# Nineteen Candidates Against a DUF6634 Protein

The target is a DUF6634 family protein from Rhodopseudomonas palustris, shown here as a sequence that may be one domain of it: MHTDESVLQAAAEFDRVMAAGGPDDALLDASPSLDRWEVEPYAGHTRLSGVVYDHPYLPDGHLISTSLLIKMDRRNRWARTLSRWYRLRHPK

The starting binder is a nanobody, with residues numbered sequentially along the chain: DVQLVESGGGLVQPGGSLRLSCAASESISRYNYMAWYRQGPGEQRELVAVILLAGLTDYADSVKGRFTISRDNAKNMVYLLMSNLRPEDTAVYYCNRGASGPWGQGTQVTVSS

Structure prediction before any mutation:
């Protein structure tokens, strides 16, 4: 999907955003969201699955699996994968 | 909350090697990524190396080919093997699972002739 970003670049962006206090609403409003999401093991790593909305490349309502998960915050309802930020709707 | 303790730093000549260790107080097998950072005198902390849960790694350009990150989930350890050290590698080195958590004391690496 967002395949031109290295693991280091994704981690560095995540760290920068977190040092600034975490993703704000402007960032998350520009991000896709996942509904009925769940944590999915994959090849020794972790990713998310869920029904996506507002994705830059995919139609709304598609069931997807994300790229590898860097971190999620269930309290503040967001996740960062290698490719992008997601707003989290309801868990499955 | 996990506690992370860095060790293995020291004084080394240019071209030398060191292995840094990061001991975690609890299982690291659940952490999607672990990383090493460093902070030189008067500088901001910078990301040096990352390792994902299953061993996928990446490195800052300044250390690529010279540093190797590894993890031992069974021992709750993360390592940074540093080779061909240069004076510009002088810094306090930290491990973490992202930049937002509590930081340990770090371990000082000094590369000087």
């Amino acid at each position: 999907m967002h395949t031109d970003e290295s693991v280091l670049q994704a981690a560095a962006e995540f760290d920068r955003v977190m040092a600034a206090g975490g993703p704000d609403d402007a960032l998350l409003d520009a991000s896709p969201s996942l509904d009925r999401w769940e944590v999915e093991p994959y090849a020794g790593h972790t990713r998310l699955s869920g029904v996506v909305y507002d994705h830059p490349y995919l139609p709304d309502g598609h069931l997807i699996s994300t790229s590898l998960l860097i971190k999620m915050d269930r309290r503040n309802r967001w996740a960062r994968t290698l490719s992008r930020w997601y707003r989290l709707r309801h868990p499955k | 909350d996990v506690q992370l303790v860095e060790s293995g730093g020291g004084l080394v000549q240019p071209g030398g090697s060191l292995r840094l260790s990061c001991a975690a107080s609890e299982s690291i097998s659940r952490y999607n990524y672990m990383a090493w950072y460093r902070q030189g005198p008067g500088e901001q902390r910078e990301l040096v190396a990352v390792i994902l849960l299953a061993g996928l790694t990446d490195y800052a350009d300044s250390v690529k080919g010279r540093f190797t990150i590894s993890r031992d989930n069974a021992k709750n350890m993360v390592y940074l093997l540093m080779s061909n050290l240069r004076p510009e590698d002088t810094a306090v080195y930290y491990c973490n699972r992202g930049a937002s958590g509590p930081w340990g004391q770090g371990t000082q690496v000094t590369v000087s002739s």

Every structure and every outcome below is a prediction model's view of the interface, not a laboratory result.

## 1. L53→S

The first candidate carried one substitution in CDR2, L53→S. It scored about level with the starting design, which stayed the baseline. L53 had only light contact with the target's G44, H45 and T46, and S53 kept light contact with G44 and H45. The leucine was probably contributing little here, so losing its greasy bulk cost little.

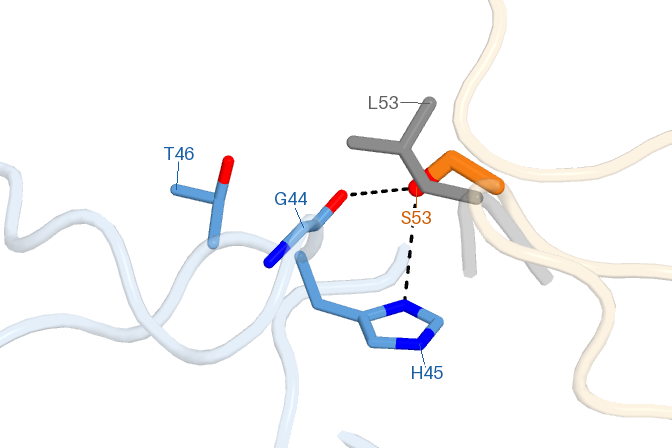
Close-up of L53→S, with the old side chain in gray, the new one in orange and the target's G44, H45 and T46 in blue. Only one of the repeated predictions is pictured each time, with dashes for its possible hydrogen bonds; the description keeps to bonds found in a majority of the models.

## 2. Y33→P, V50→L, L56→I

This candidate combined Y33→P in CDR1 with V50→L and L56→I in CDR2. Computed binding went down sharply, and the baseline stood. In the baseline, Y33 lay against the target's A11, F14 and I70 and hydrogen-bonded to D15, V50 covered V7 and L8, and L56 touched V7. The model settled on no reliable placement for the variant. Proline has neither an aromatic ring nor a hydroxyl, which may have hurt, but the three changes were not separated.

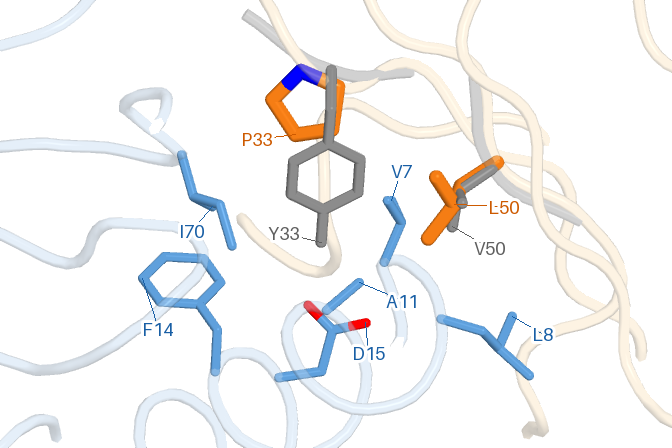
Close-up of Y33→P and V50→L, laid onto the earlier design's pose, with the target's V7, L8, A11, F14, D15 and I70.

## 3. S100→A

The substitution was S100→A, in CDR3. The modelled interface held steady overall, and the baseline was unchanged. S100 sat at the edge of the contact, grazing the target's M18 and K71; A100 grazed only M18. Elsewhere, the binder's V50 lost its contact with V7. The serine hydroxyl made no hydrogen bond to the target in the model, so its removal was probably a small loss.

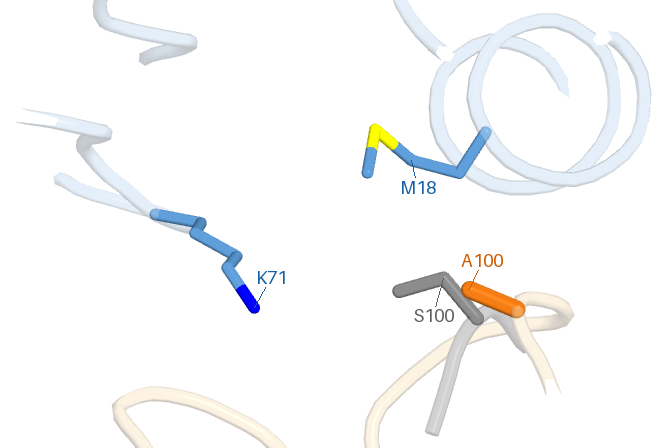
Close-up of S100→A beside the target's M18 and K71.

## 4. A54→Y

In CDR2, A54→Y replaced a very small side chain with a large aromatic one. The candidate scored much the same as the baseline, which was kept. Both A54 and Y54 rested against the target's G44 and H45, while the binder's L52 gave up its contact with H45. The larger ring apparently brought no net gain, perhaps because it took over a surface already covered.

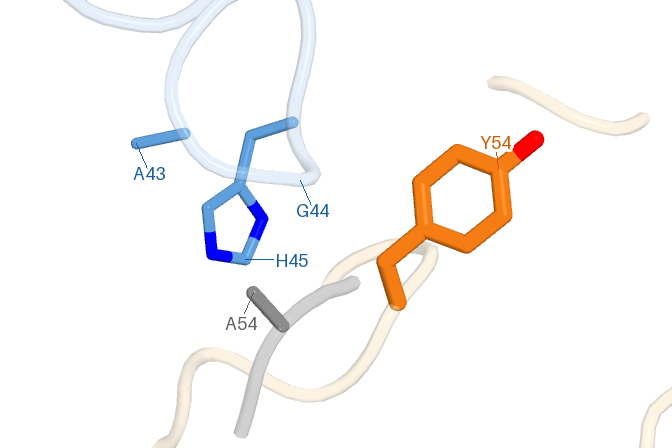
Close-up of A54→Y beside the target's A43, G44 and H45.

## 5. N32→W, A54→L, D58→L

Three substitutions came together: N32→W in CDR1, and A54→L and D58→L in CDR2. This candidate scored below the baseline, which remained in place. N32 had hydrogen-bonded to the target's T46 and the backbone of L69, and D58 to S6 and the backbone of L8. No dependable pose emerged for the variant, so its new contacts are unknown. Swapping two polar side chains for hydrophobic ones probably sacrificed some of those bonds, though no single change can be blamed.

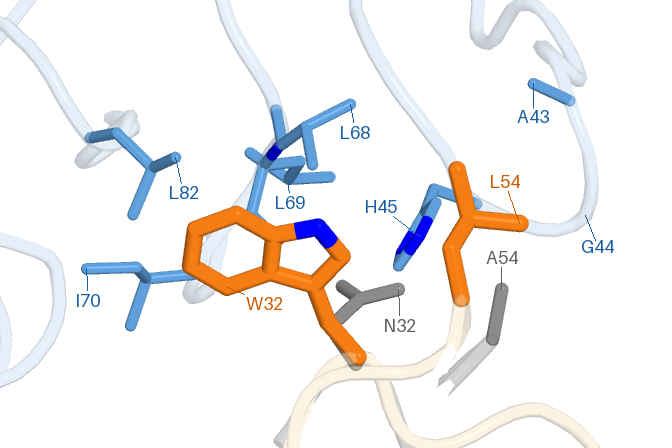
Close-up of N32→W and A54→L, laid onto the earlier design's pose, with the target's A43, G44, H45, L68, L69, I70 and L82.

## 6. A54→G

Position 54 in CDR2 was changed again, this time by A54→G. The modelled interface improved, and this candidate became the baseline. Where A54 had leaned on the target's G44 and H45, the backbone of G54 formed a hydrogen bond to H45. Glycine has no side chain, which may have let the loop's backbone come closer to the target.

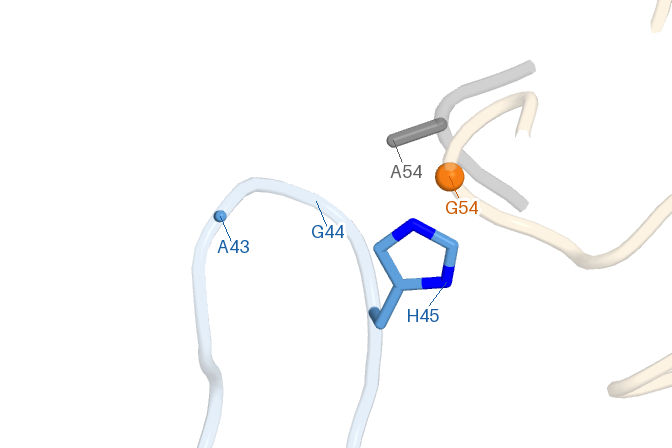
Close-up of A54→G beside the target's A43, G44 and H45.

## 7. N32→D

The substitution was N32→D, in CDR1, close in size but negatively charged. Computed binding went down, and the G54 design stayed the baseline. N32 had bonded to the target's T46 and rested on L69 and I70. D32 gave these up for a salt bridge with K71. The binder's Y31 gained contacts with V39 and L69, but L52 lost L82 and G54 lost its hydrogen bond to H45. One new charge pair probably did not repay the contacts lost.

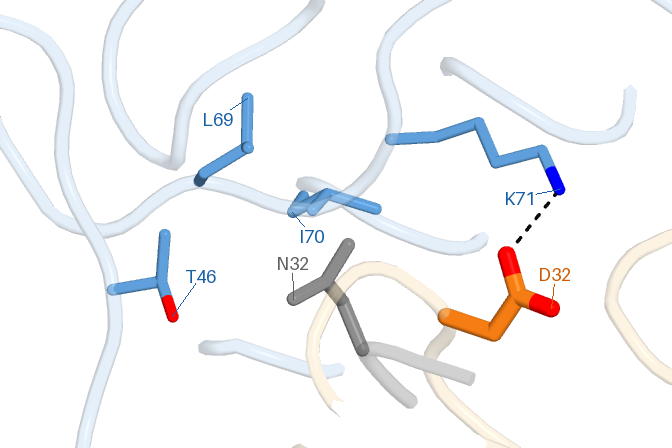
Close-up of N32→D beside the target's T46, L69, I70 and K71.

## 8. G54→S

This candidate made G54→S in CDR2. It scored far below the baseline, which was retained. In the baseline, the backbone of G54 hydrogen-bonded to the target's H45; with S54 the model gave no trustworthy arrangement. The size of the drop is not explained by the contacts, since alanine and even tyrosine had been tolerated here in the starting design.

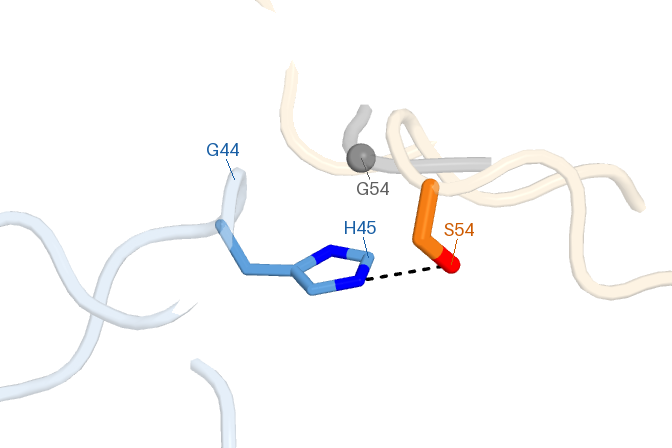
Close-up of G54→S beside the target's G44 and H45.

## 9. Y33→V, L52→F, Y59→R

Y33→V in CDR1 was joined by L52→F and Y59→R in CDR2. The modelled interface deteriorated, leaving the baseline in place. V33 kept only a light touch on the target's I70, losing A11, F14 and the hydrogen bond to D15. F52 still met V7 and L82 and gained I70, but lost H45 and L68. R59, like Y59, only brushed L8. Valine's smaller, nonpolar side chain may account for the losses at 33, but the overall result belongs to all three changes.

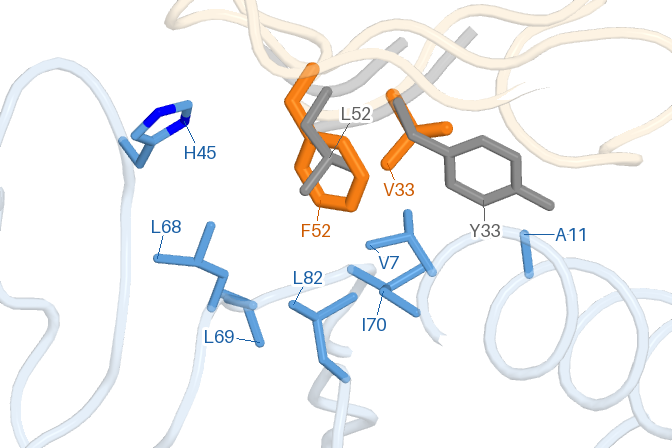
Close-up of L52→F and Y33→V beside the target's V7, A11, H45, L68, L69, I70 and L82.

## 10. G54→E, L56→T, D58→L

All three substitutions fell in CDR2: G54→E, L56→T and D58→L. Computed binding went down by a large margin, and the baseline did not change. It had relied on G54's backbone bond to the target's H45, L56 against V7, and D58's hydrogen bonds to S6 and the backbones of V7 and L8. The variant's pose was too uncertain to read. Leucine cannot replace the hydrogen bonds of D58's side chain, a likely but unisolated part of the cost.

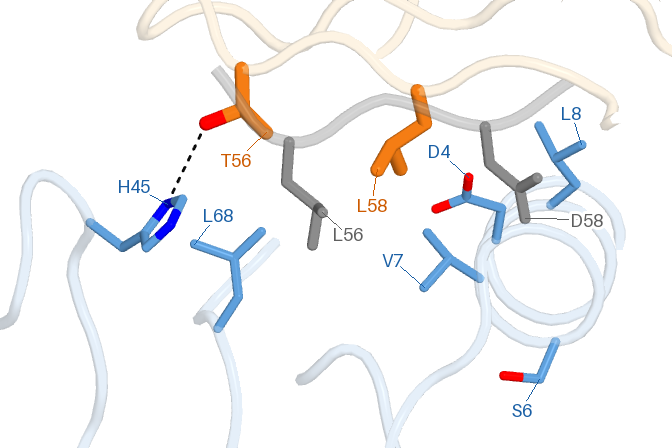
Close-up of D58→L and L56→T beside the target's D4, S6, V7, L8, H45 and L68.

## 11. N32→Y, Y33→W, D58→M

This candidate paired N32→Y and Y33→W in CDR1 with D58→M in CDR2. It scored far below the baseline, which was kept. N32 had bonded to the target's T46, Y33 had filled a patch of A11, F14 and I70 while bonding to D15, and D58 had bonded to S6 and the backbones of V7 and L8. No firm pose was predicted for the replacements. Their added bulk may have been hard to fit, but the contacts cannot show which change mattered most.

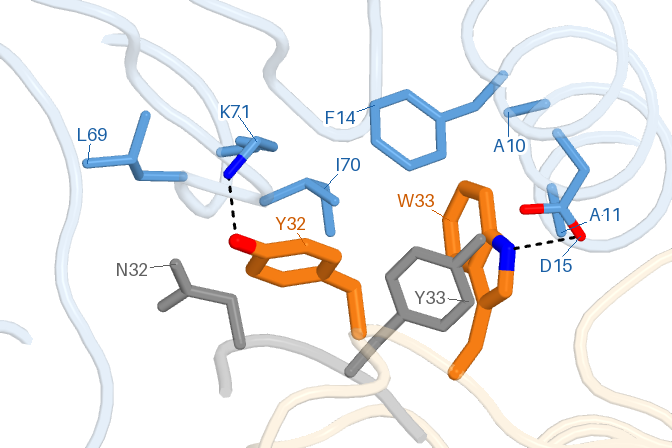
Close-up of Y33→W and N32→Y beside the target's A10, A11, F14, D15, L69, I70 and K71.

## 12. L56→P, D58→G, A99→R

L56→P and D58→G in CDR2 came with A99→R in CDR3. The modelled interface improved, and this candidate became the new baseline. P56 moved from the target's V7 to H45, while G58 lost D58's hydrogen bonds and kept only light contacts. R99 formed a salt bridge with D15 and lay against M18 and A19. The binder's Y33 and Y37 lost their bonds to D15, L47 exchanged L8 for D15, V50 reached A11, and L53's backbone bonded to H45. Opposite charges at R99 and D15 plausibly helped, but the gain belongs to the set.

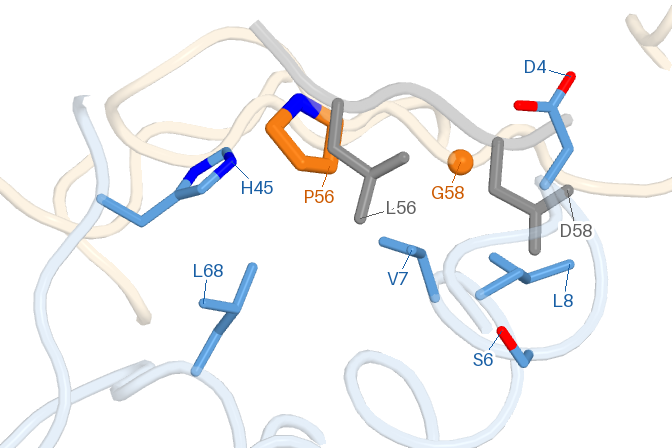
Close-up of D58→G and L56→P beside the target's D4, S6, V7, L8, H45 and L68.

## 13. L53→S, P56→L, R99→A

Here L53→S and P56→L in CDR2 joined R99→A in CDR3. The candidate scored below the baseline, which stood. S53 lost the backbone bond to the target's H45, and L56 returned from H45 to V7. A99 lost the salt bridge with D15 and the contacts with M18 and A19, though its backbone bonded to D15. Y33 and Y37 also regained bonds to D15. These probably did not make up for the missing arginine, but its share was not isolated.

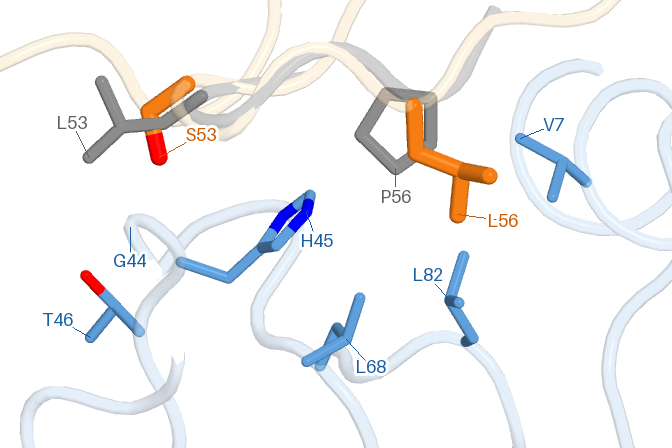
Close-up of P56→L and L53→S beside the target's V7, G44, H45, T46, L68 and L82.

## 14. N32→K, T57→Q, R97→E

The substitutions were N32→K in CDR1, T57→Q in CDR2 and R97→E in CDR3. Computed binding fell a long way, and the baseline held. K32 still lay along the target's T46, L69 and I70 but lost the hydrogen bond to T46; Q57 lost T57's bond to D4. E97 replaced a like-charge approach to K71 with a salt bridge. That favorable charge pair was evidently not enough, perhaps because two hydrogen bonds had gone.

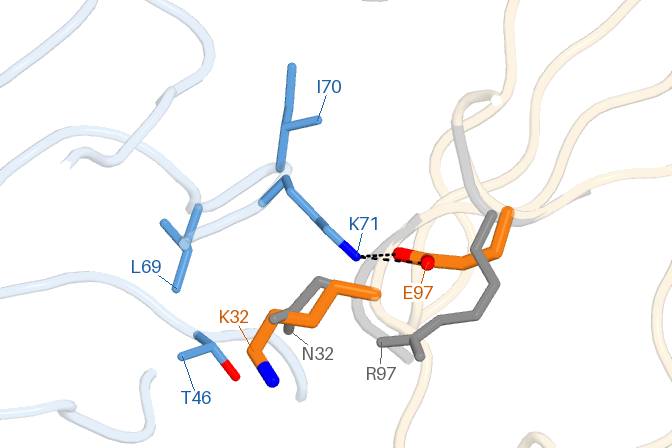
Close-up of N32→K and R97→E beside the target's T46, L69, I70 and K71.

## 15. R97→Y

In CDR3, R97→Y was tried alone. The candidate scored about even with the baseline, which was left as it was. R97 had sat near the target's K71, positive facing positive; Y97 made no lasting contact with the target. Relief from the charge clash may have been small because this side chain sits at the margin of the interface.

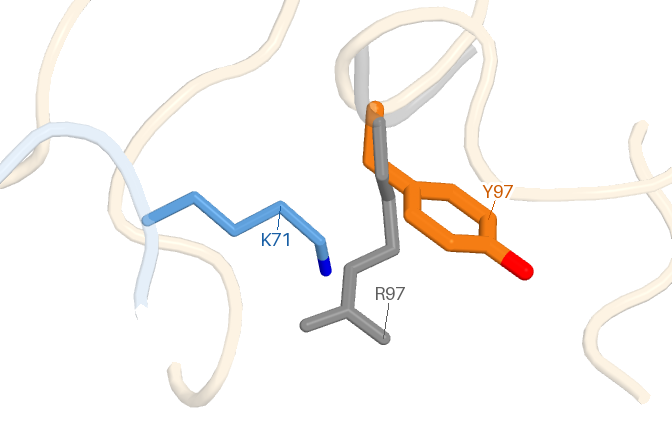
Close-up of R97→Y beside the target's K71.

## 16. Y59→H

The substitution was Y59→H, near the end of CDR2. Computed binding went up, and this candidate became the baseline. Y59 had only skimmed the target's L8. H59 settled against D4, with hydrogen bonds to it from both its backbone and its side chain. A polar histidine, which can also carry positive charge, is a sensible partner for an acidic residue.

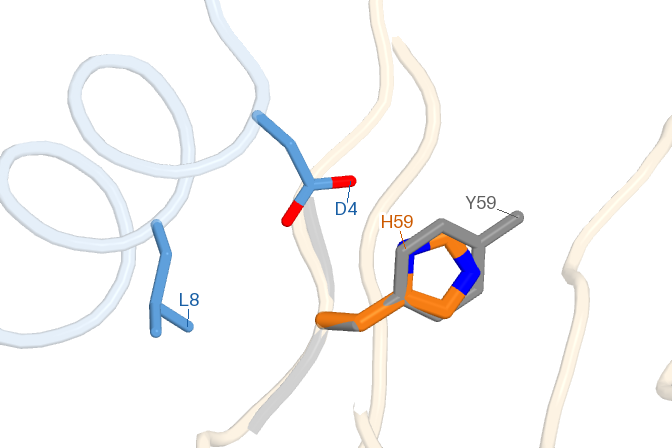
Close-up of Y59→H beside the target's D4 and L8.

## 17. L52→E

L52→E placed a negative charge in the middle of CDR2. The modelled interface deteriorated severely, so the H59 design remained the baseline. L52 had rested on the target's L68 and L82, both hydrophobic; no reliable pose was found for E52. A charged side chain is probably a poor match for that greasy surface.

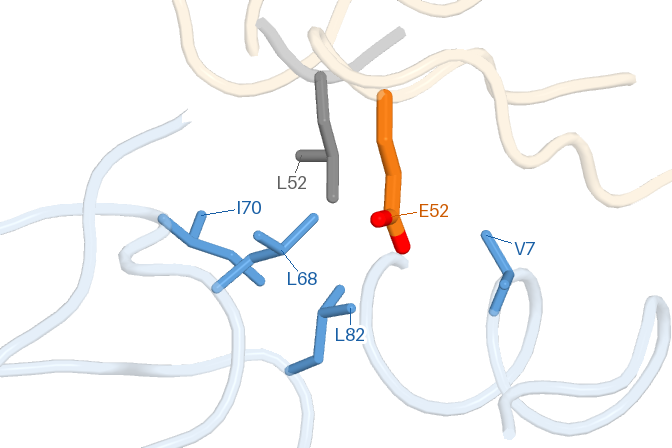
Close-up of L52→E beside the target's V7, L68, I70 and L82.

## 18. H59→M

H59→M replaced the CDR2 histidine with a flexible, nonpolar side chain. The candidate scored below the baseline, which stayed. M59 lost every contact H59 had made with the target's D4, including both hydrogen bonds, and only skimmed L8. L52 gained V7, but evidently too little to compensate. Methionine's side chain offers no good hydrogen-bonding partner for an acidic residue, a likely reason for the drop.

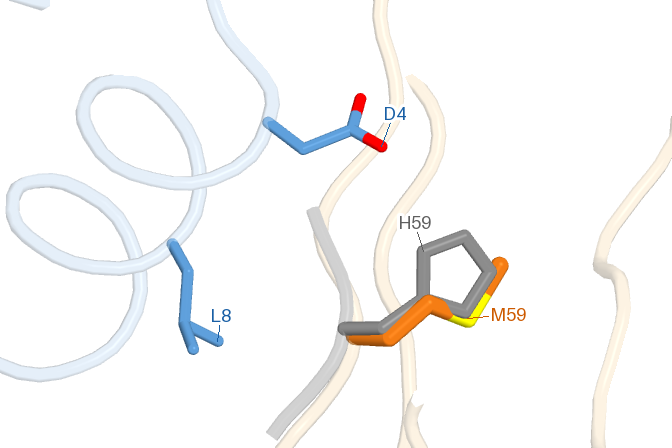
Close-up of H59→M beside the target's D4 and L8.

## 19. L53→K, H59→Y, R99→A

The last candidate combined L53→K and H59→Y in CDR2 with R99→A in CDR3. It scored far below the baseline, which was not replaced. K53 kept its backbone bond to the target's H45 and added a hydrogen bond to T46. Y59 kept only a backbone bond to D4, T57 lost its own bond to D4, and A99 lost the salt bridge with D15. Renewed bonds from Y33 and Y37 to D15 did not rescue the score. Weaker pairing with the two acidic residues probably contributed, though the shares are unknown.

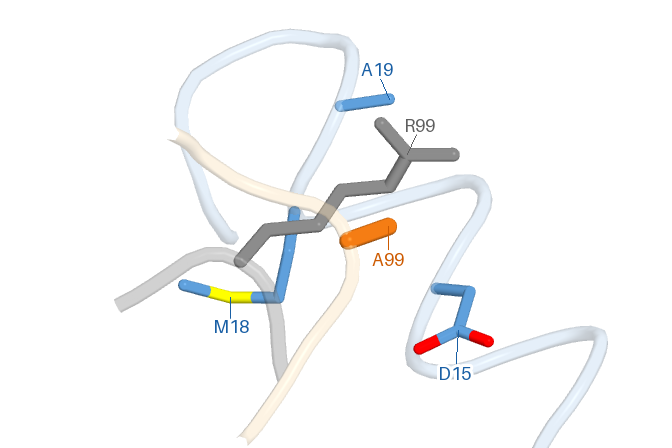
Close-up of R99→A beside the target's D15, M18 and A19.

The overall best was candidate 16, which carries A54→G, L56→P, D58→G, Y59→H and A99→R and scores far above the starting design in the predictions: DVQLVESGGGLVQPGGSLRLSCAASESISRYNYMAWYRQGPGEQRELVAVILLGGPTGHADSVKGRFTISRDNAKNMVYLLMSNLRPEDTAVYYCNRGRSGPWGQGTQVTVSS

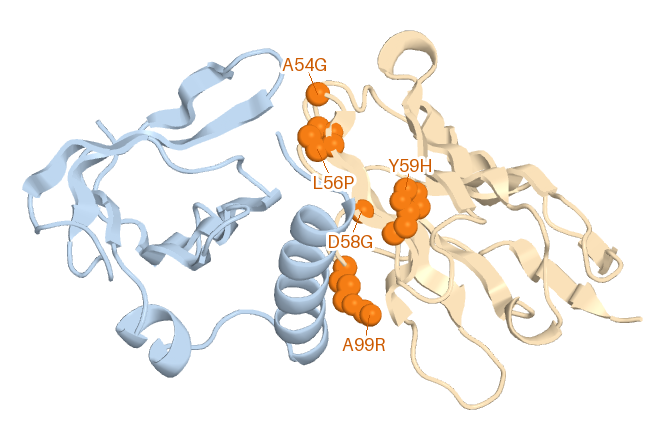
The whole final complex, with the target in pale blue, the binder in pale orange and the side chains that differ from the start as orange spheres.

## What this target wants from a binder

The predictions favor a binder that meets two acidic residues of the target, D4 and D15, while covering the hydrophobic surface between and around them. At position 59, histidine suits D4: it improved on tyrosine, and methionine alone was worse. At position 99, arginine suits D15, though it arrived with P56 and G58, and both candidates that removed it changed other residues too.

Position 52 calls for a hydrophobic side chain against L68 and L82; glutamate there was heavily penalized. Position 33 appears to favor tyrosine, lying on A11, F14 and I70, but proline, valine and tryptophan were tested only in combinations. At position 32, asparagine is the safest choice. Aspartate alone was worse despite its salt bridge with K71, and tryptophan, tyrosine and lysine appeared only in losing sets.

Glycine is favored at position 54, where serine was much worse for reasons the contacts do not reveal. Positions 53, 97 and 100 look more forgiving, since one single substitution at each left the score about level, with 53 and 100 tested only in the starting design. The main things to avoid are a negative charge at 52, a side chain at 54, and trading the established contacts of N32 for a new charge pair with K71.